# Shaping a minibinder for dynein light chain

The target is a flowering-plant dynein light chain: MLEGKALVEDTDMPIKMQIQAMAYASQALDLYDVLDCKSIAAHIKKEFDKKYGNGWQCVVGSNFGCFFTHTKGTFIYFTLETLNFLIFKGASSPPPPPPPPQ

The starting minibinder has 75 residues: MELKIDIEDYTVKVTDDFLRIRHKEEEEYNDLFIKYPGKSPEEVREVDIGNFSEEEKKKLLEIAREALKKYEELQ

A model of the two together, with the target as the first chain:
Amino acid sequence: MLEGKALVEDTDMPIKMQIQAMAYASQALDLYDVLDCKSIAAHIKKEFDKKYGNGWQCVVGSNFGCFFTHTKGTFIYFTLETLNFLIFKGASSPPPPPPPPQ
Amino acid sequence: MELKIDIEDYTVKVTDDFLRIRHKEEEEYNDLFIKYPGKSPEEVREVDIGNFSEEEKKKLLEIAREALKKYEELQ
Repeated sequence: MLEGKALVEDTDMPIKMQIQAMAYASQALDLYDVLDCKSIAAHIKKEFDKKYGNGWQCVVGSNFGCFFTHTKGTFIYFTLETLNFLIFKGASSPPPPPPPPQ
Repeated sequence: MELKIDIEDYTVKVTDDFLRIRHKEEEEYNDLFIKYPGKSPEEVREVDIGNFSEEEKKKLLEIAREALKKYEELQ
């Protein structure tokens, strides 16, 4: 478990949801190689959809640029290990998952 | 270092790690988020996860360039 190394950089989430985001990220890093950003992001999105309802998106990588719309109180950006995580709840019909950044 | 400023109807946050530009709407936020502060917005691959018009994306990138220039001037 790598929780002690997660650093929240920007967020409007309630603290309970922030803790959950970091926990799911740690869980994903136990399951997938750090280079498998697609699987890591998919895992986190799936867990958030299950816990908080559909419409979540997750971007994972070392760099990225995103245009997105999100519901107030659902955005977090944090780092864990060498990866950066962006999680938010958008529209009810989410776009395809983004590719992992190179 | 962190720069927080408002440009027009957008709130902006720039650090050494990221750039976030937010256009406030009544119930939702429209954001541009770039991980890798200090890079040109044109150098980062765009991922459009919202329903942004080309005009909206162009405006956000314009604000991003202005914000990055201001941030660099403070160093």

The site centres on the target strand from Phe64 to His70, which offers backbone hydrogen bonds and aromatic side chains. Around it lie target Phe75, Tyr77 and Phe88, and the charged Glu9, Asp10 and Lys72. Binder strands 4 and 5 pair with the central strand.

All structures and binding changes here are computed predictions, unconfirmed by measurement. The best sequence so far is called the working design, and residues belong to the binder unless labelled as the target's.

## 1. p.Lys35Arg

Problem: How does p.Lys35Arg compare with the starting design in affinity?

Solution: It is predicted to match closely. On strand 4, arginine keeps lysine's backbone bond to target Phe64 and adds hydrogen bonds to target Ser62, Tyr77 and Asn84. Packing against target Asn63 and Phe64 is lost, perhaps offsetting these gains. Lys35 stays.

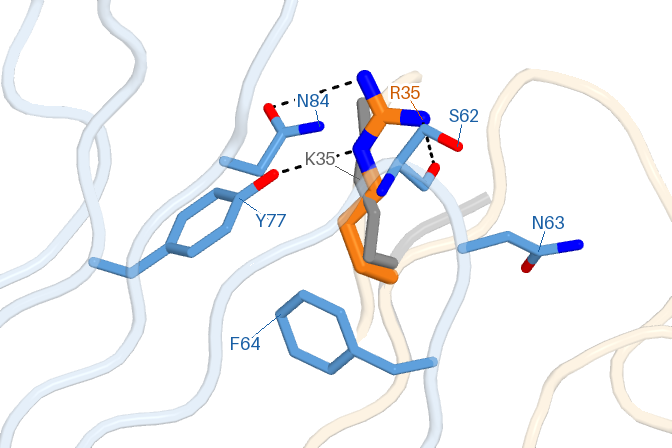
Mutation p.Lys35Arg, with the old side chain gray, the new one orange, and target Ser62, Asn63, Phe64, Tyr77 and Asn84 blue. Dashes in these pictures mark polar contacts in a single prediction; the text follows the consensus of the predictions, so the two can differ.

## 2. p.Lys24Glu, p.Glu27Gly, p.Asp31Asn

Problem: Would this variant outcompete the working design?

Solution: Yes, it is predicted to. Lys24 on strand 3 has no steady partner, whereas Glu24 forms a salt bridge with target Lys72. Asn31 on strand 4 keeps its bond to target His70 and adds one to the target Phe68 backbone, while loop residue 27 remains peripheral. Either new bond may help. All three mutations carry forward.

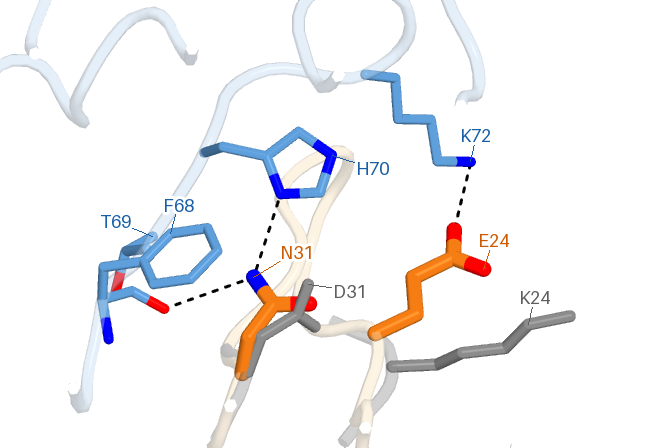
Mutations p.Asp31Asn and p.Lys24Glu with target Phe68, His70 and Lys72.

## 3. p.Asp17Asn, p.Asn30Arg, p.Val47Glu

Problem: Would these mutations make a stronger or weaker binder?

Solution: Far weaker, by prediction. Val47 on strand 5 pairs with the backbone of target Gly65 and Phe67; glutamate loses both bonds. Arg30 drops asparagine's bond to target Thr69. Asn17 replaces a repulsion from target Glu9 with a hydrogen bond, apparently too little compensation.

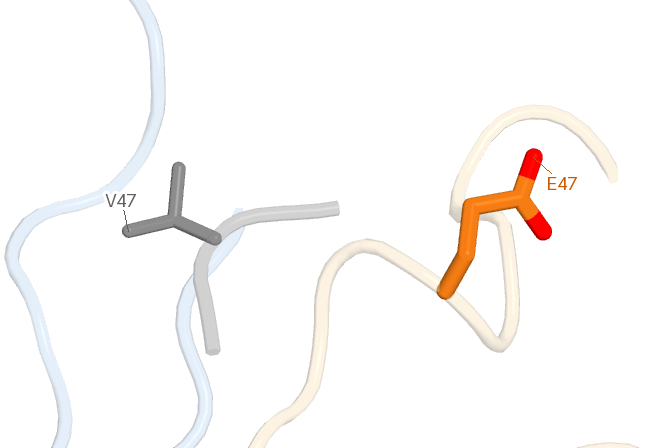
Mutation p.Val47Glu, with the old binder laid onto the new pose and no target residue close enough to draw.

## 4. p.Val47Glu

Problem: How does p.Val47Glu alone affect recognition of the target?

Solution: Predicted recognition suffers. The backbone bonds of position 47 vanish again, the pose shifts, and Ile49 leaves target Phe67 and Phe88. Valine favors strands, so a flexible, charged replacement probably unsettles the pairing.

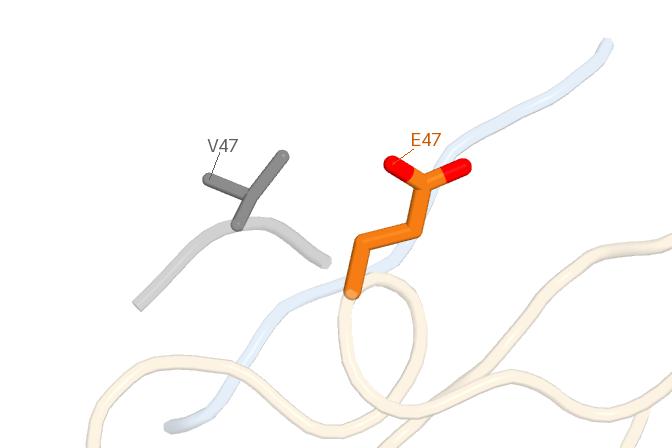
Mutation p.Val47Glu, with the old binder overlaid on the new pose and no target residue within drawing range.

## 5. p.Phe18Leu, p.Val44Asn, p.Leu60Asn

Problem: How does this variant's affinity compare with the working design's?

Solution: It is predicted to fall far short. Leu18 on strand 3 reaches target Tyr77 but, unlike phenylalanine, misses target Asp10. Asn44 gives up loop packing against target Gly65. Asn60 on the helix still meets target Phe67, though a polar amide probably suits that ring less than leucine does.

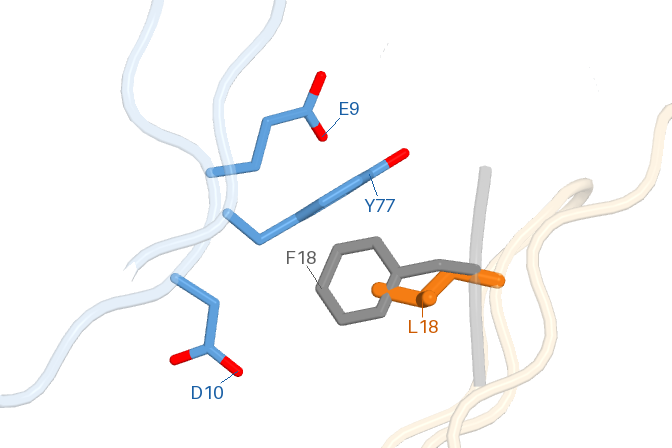
Mutation p.Phe18Leu with target Glu9, Asp10 and Tyr77.

## 6. p.Phe18Gln, p.Arg22Tyr, p.Phe33Met

Problem: Would this combination beat the working design to the target?

Solution: No, it is expected to lose heavily. It cannot be placed reliably, so its contacts are unknown. Arg22 is marginal in the working design, but Phe18 and Phe33 both lean on target Tyr77, and Phe33 also meets target Phe64 and Phe75. Removing both rings may dismantle this aromatic cluster.

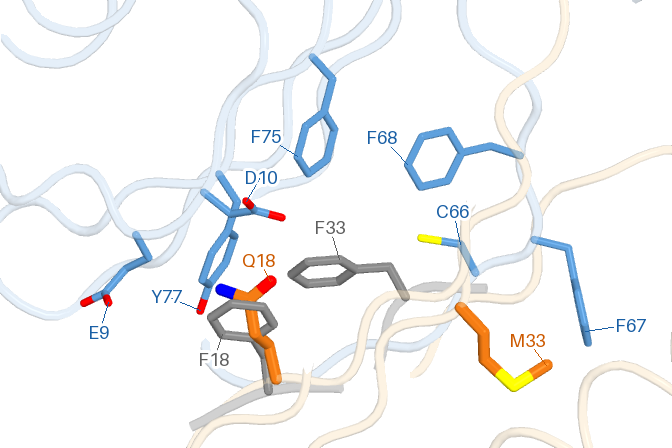
Mutations p.Phe33Met and p.Phe18Gln laid onto the earlier pose, with target Asp10, Phe75 and Tyr77.

## 7. p.Glu28Asn, p.Leu32Trp, p.Phe52Val

Problem: Is binding stronger or weaker with these mutations?

Solution: Much weaker in the model. Asn28 keeps target Thr69 and adds target Ala91. Trp32 and Val52 still touch target Phe67, but position 52 loses target Phe68. The pose shifts, breaking the backbone bonds from Val47 and Ile49 to target Phe67, possibly because the bulk around that ring is redistributed.

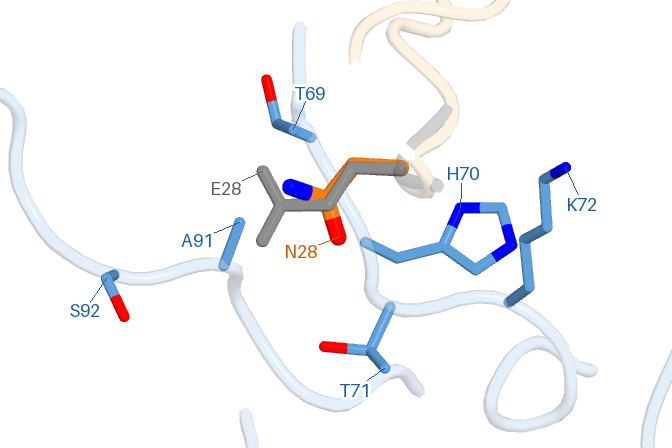
Mutation p.Glu28Asn with target Thr69, Lys72 and Ala91.

## 8. p.Gly27Asp, p.Leu32Arg, p.Ile49Trp

Problem: What do these mutations do to recognition?

Solution: It is predicted to suffer badly, and no trustworthy pose emerges. Gly27 only grazes target Lys72, so the other changes are likelier causes. Arginine puts charge where Leu32 meets target Phe67, and tryptophan may overfill Ile49's place beside target Gln57 and Phe88.

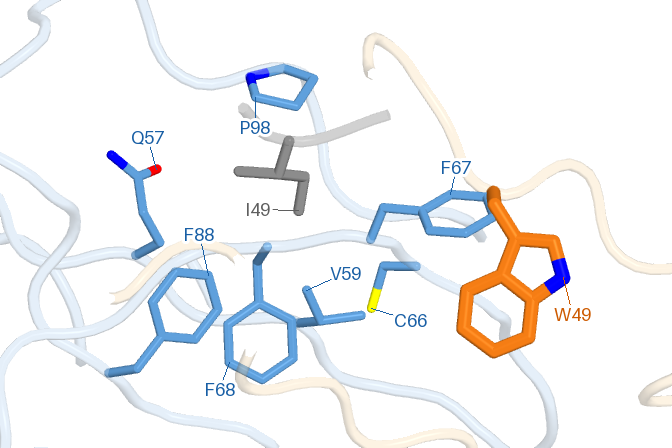
Mutation p.Ile49Trp laid onto the earlier pose, with target Gln57, Phe67 and Phe88.

## 9. p.Tyr29Ile, p.Asn31Ile, p.Tyr36Arg

Problem: How does this strand 4 variant compare in affinity?

Solution: Its predicted affinity falls far below the working design's. Ile29 preserves tyrosine's contacts with target His70 and Lys72. Ile31 keeps backbone pairing but cannot make asparagine's side-chain bonds to target Phe68 and His70, a plausible cost. Arg36 loses a faint contact with target Asn63.

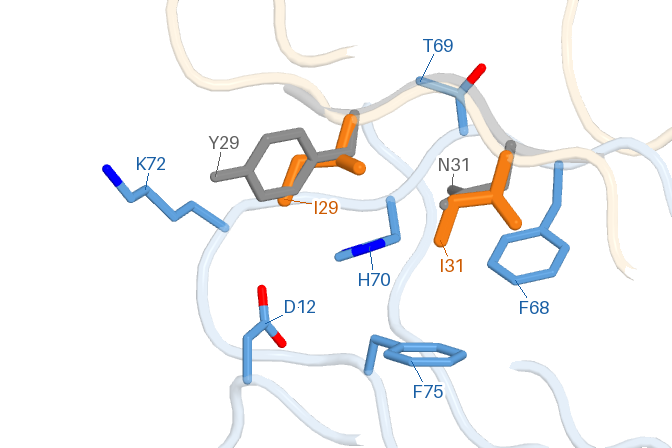
Mutations p.Asn31Ile and p.Tyr29Ile with target Phe68, His70 and Lys72.

## 10. p.Phe18Val, p.Glu46Pro, p.Lys57Asp

Problem: Would this design outcompete the working design?

Solution: No, it is predicted to lose. Pro46 extends its packing from target Phe67 to target Gly65 and Cys66, and Asp57 still meets that ring. Val18, however, misses target Asp10 and scarcely reaches target Tyr77, which may outweigh the added packing.

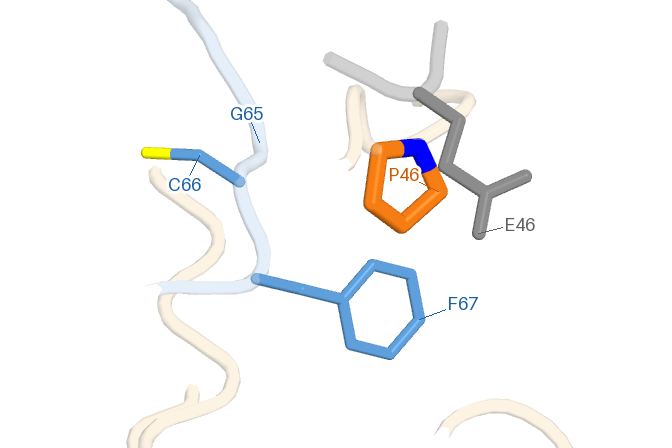
Mutation p.Glu46Pro with target Gly65, Cys66 and Phe67.

## 11. p.Glu26Asp, p.Pro37Val, p.Arg45Asp

Problem: Would you call this variant a stronger or weaker binder?

Solution: Stronger, by prediction. Before and after, loop residue 26 has no steady partner, loop residue 37 skims the target near its Asn63, and strand residue 45 brushes target Gly65. Ile49 gains packing against target Cys66, but the contacts do not clearly explain the improvement. All three mutations join the working design.

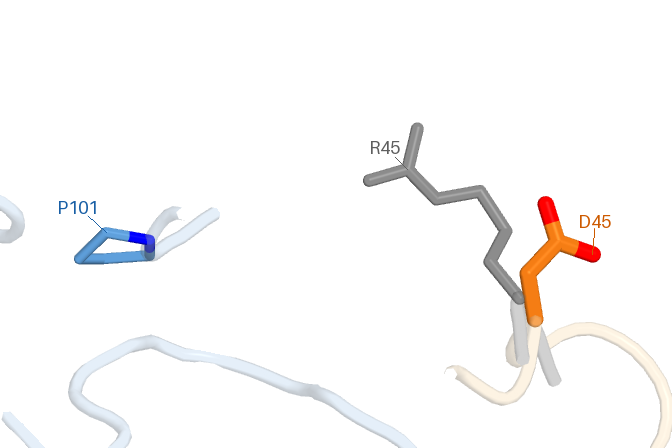
Mutation p.Arg45Asp with target Pro101.

## 12. p.Arg20Asn, p.Glu24Asp, p.Tyr36Asn

Problem: How does recognition respond to these mutations?

Solution: Modelled recognition suffers greatly. On strand 3, Asn20 reduces the salt bridge with target Asp10 to a hydrogen bond, and the shorter Asp24 keeps its bridge to target Lys72 but loses the packing. Asn36 gains a bond to target Asn63. Lost charge, reach or aromatic bulk could each contribute.

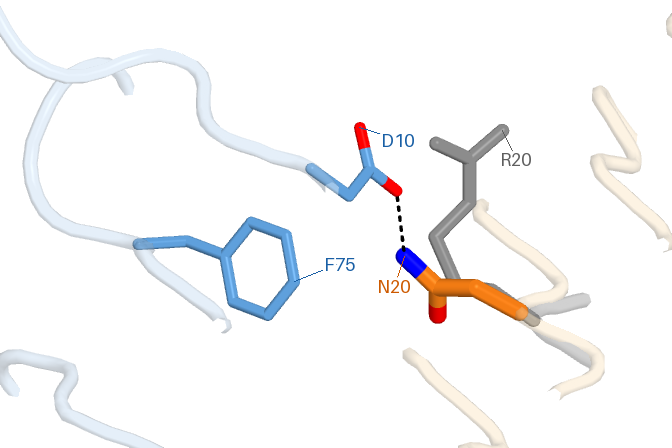
Mutation p.Arg20Asn with target Asp10 and Phe75.

## 13. p.Asn30Arg

Problem: How does p.Asn30Arg alone compare with the working design in affinity?

Solution: It is predicted to outperform it, and carries forward. Both side chains hydrogen-bond from strand 4 to target Thr69, so the contacts leave the gain unexplained. The same mutation appears in design 3, on an earlier background: a losing combination can contain a useful change.

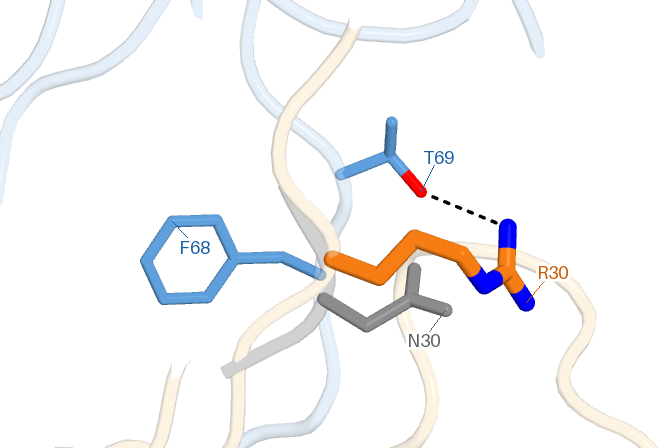
Mutation p.Asn30Arg with target Phe68 and Thr69.

## 14. p.Gly50Ala, p.Phe52Glu, p.Lys57Glu

Problem: Would this variant win the target from the working design?

Solution: No, it is expected to lose by a wide margin. Ala50 loses glycine's backbone bond to target Phe67. Glu52 and Glu57 both abandon that ring, and position 52 also leaves target Phe68. Carboxylates seem poor covers for this aromatic surface.

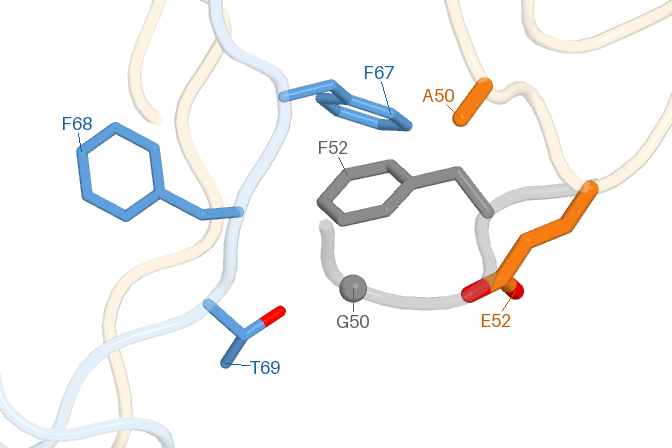
Mutations p.Phe52Glu and p.Gly50Ala with target Phe67, Phe68 and Thr69.

## 15. p.Tyr36Asp

Problem: Does p.Tyr36Asp give a stronger or weaker binder?

Solution: Far weaker, as computed. Either residue only brushes target Asn63, although Gly50 loses its backbone bond to target Phe67. Direct contacts explain little. Tyrosine may support the binder's own fold, which would also fit the losses in the designs carrying arginine or asparagine here.

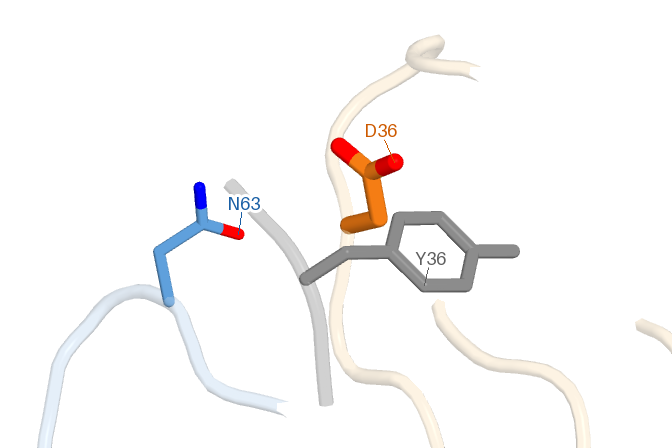
Mutation p.Tyr36Asp with target Asn63.

## 16. p.Glu28Ile, p.Gly50Gln, p.Phe52Tyr

Problem: What effect do these mutations have on recognition?

Solution: Predicted recognition drops sharply. Ile28 moves from target Thr69 to target Ala91. Tyr52 keeps the aromatic packing and adds hydrogen bonds to target Phe68 and Thr69, but Gln50 trades its backbone bond to target Phe67 for packing. Together with design 14, this suggests the loop may need glycine's flexibility.

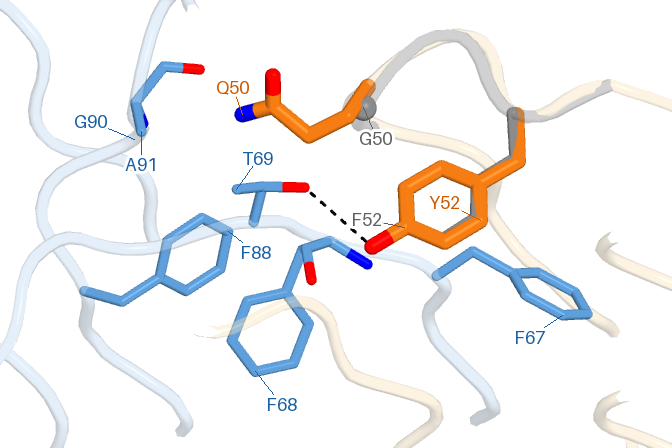
Mutations p.Gly50Gln and p.Phe52Tyr with target Phe67, Phe68 and Thr69, the old binder laid onto the new pose.

## 17. p.Phe18Asp, p.Arg20Asn, p.Glu28Lys

Problem: How does this design's affinity compare with the working design's?

Solution: It is predicted to fall short. Asp18 exchanges packing against target Glu9, Asp10 and Tyr77 for a hydrogen bond to that tyrosine, and Asn20 loses the salt bridge to target Asp10. A more negative strand 3 probably suits this acidic patch poorly. Lys28 retains contact with target Thr69.

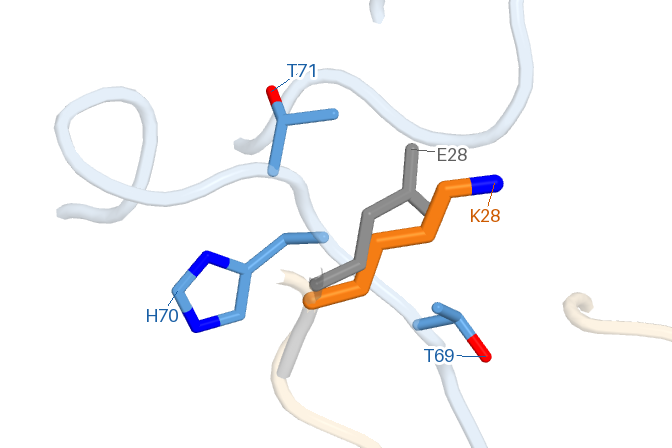
Mutation p.Glu28Lys with target Thr69, His70 and Thr71.

## 18. p.Arg22His, p.Ile49Glu, p.Phe52Leu

Problem: Would this combination outcompete the working design?

Solution: No, a large loss is predicted. His22 sheds only faint contacts, and Leu52 still reaches target Phe67 and Phe68. Glu49 keeps target Phe88 but loses target Cys66, while Gly50 loses its backbone bond to target Phe67. Charge at position 49 or the missing ring at 52 may distort the loop.

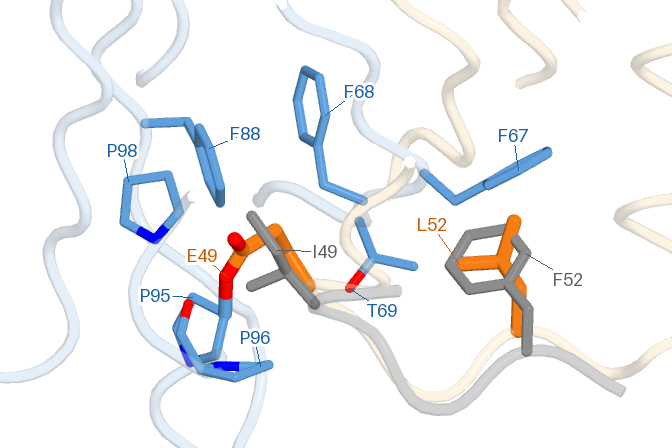
Mutations p.Ile49Glu and p.Phe52Leu with target Phe67, Phe68 and Phe88.

## What this target wants

The best overall is design 13, predicted to bind far better than the start: MELKIDIEDYTVKVTDDFLRIRHEEDGEYRNLFIKYVGKSPEEVDEVDIGNFSEEEKKKLLEIAREALKKYEELQ

It carries p.Lys24Glu, p.Glu26Asp, p.Glu27Gly, p.Asn30Arg, p.Asp31Asn, p.Pro37Val and p.Arg45Asp.

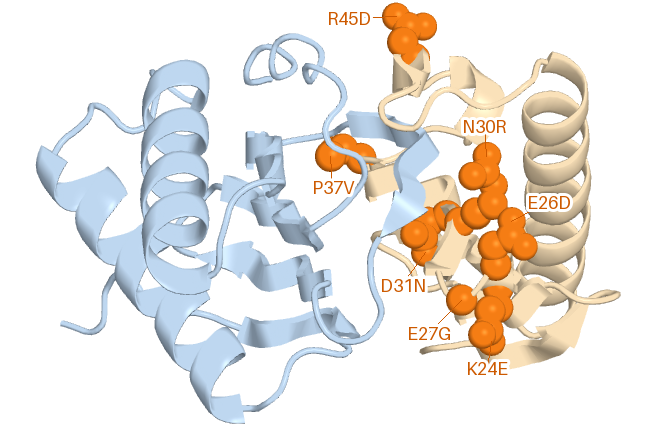
The final complex, target pale blue and binder pale orange, with side chains that differ from the start as orange spheres.

The predictions favor extensive backbone pairing with the target's central strand, through Tyr29, Asn31, Phe33 and Lys35, and through Val47, Ile49 and Gly50. They also favor hydrophobic cover for the target's rings: Leu32, Phe52, Leu60 and Leu61 around target Phe67, Ile49 against target Phe88, and Phe18 and Phe33 against target Tyr77.

At the edges, the favored partners are polar: Lys13 and Arg20 for target Asp10, Glu24 for target Lys72, Arg30 for target Thr69, and Asn31 for target His70.

Single mutations argue against glutamate at 47 and aspartate at 36, even though Tyr36 hardly contacts the target. Combined mutations, where blame is less certain, argue against replacing Phe18, Gly50 or Phe52, removing Arg20's charge, or putting charge into the hydrophobic cover. In these predictions, extra side-chain hydrogen bonds do not rescue a design that gives up backbone pairing.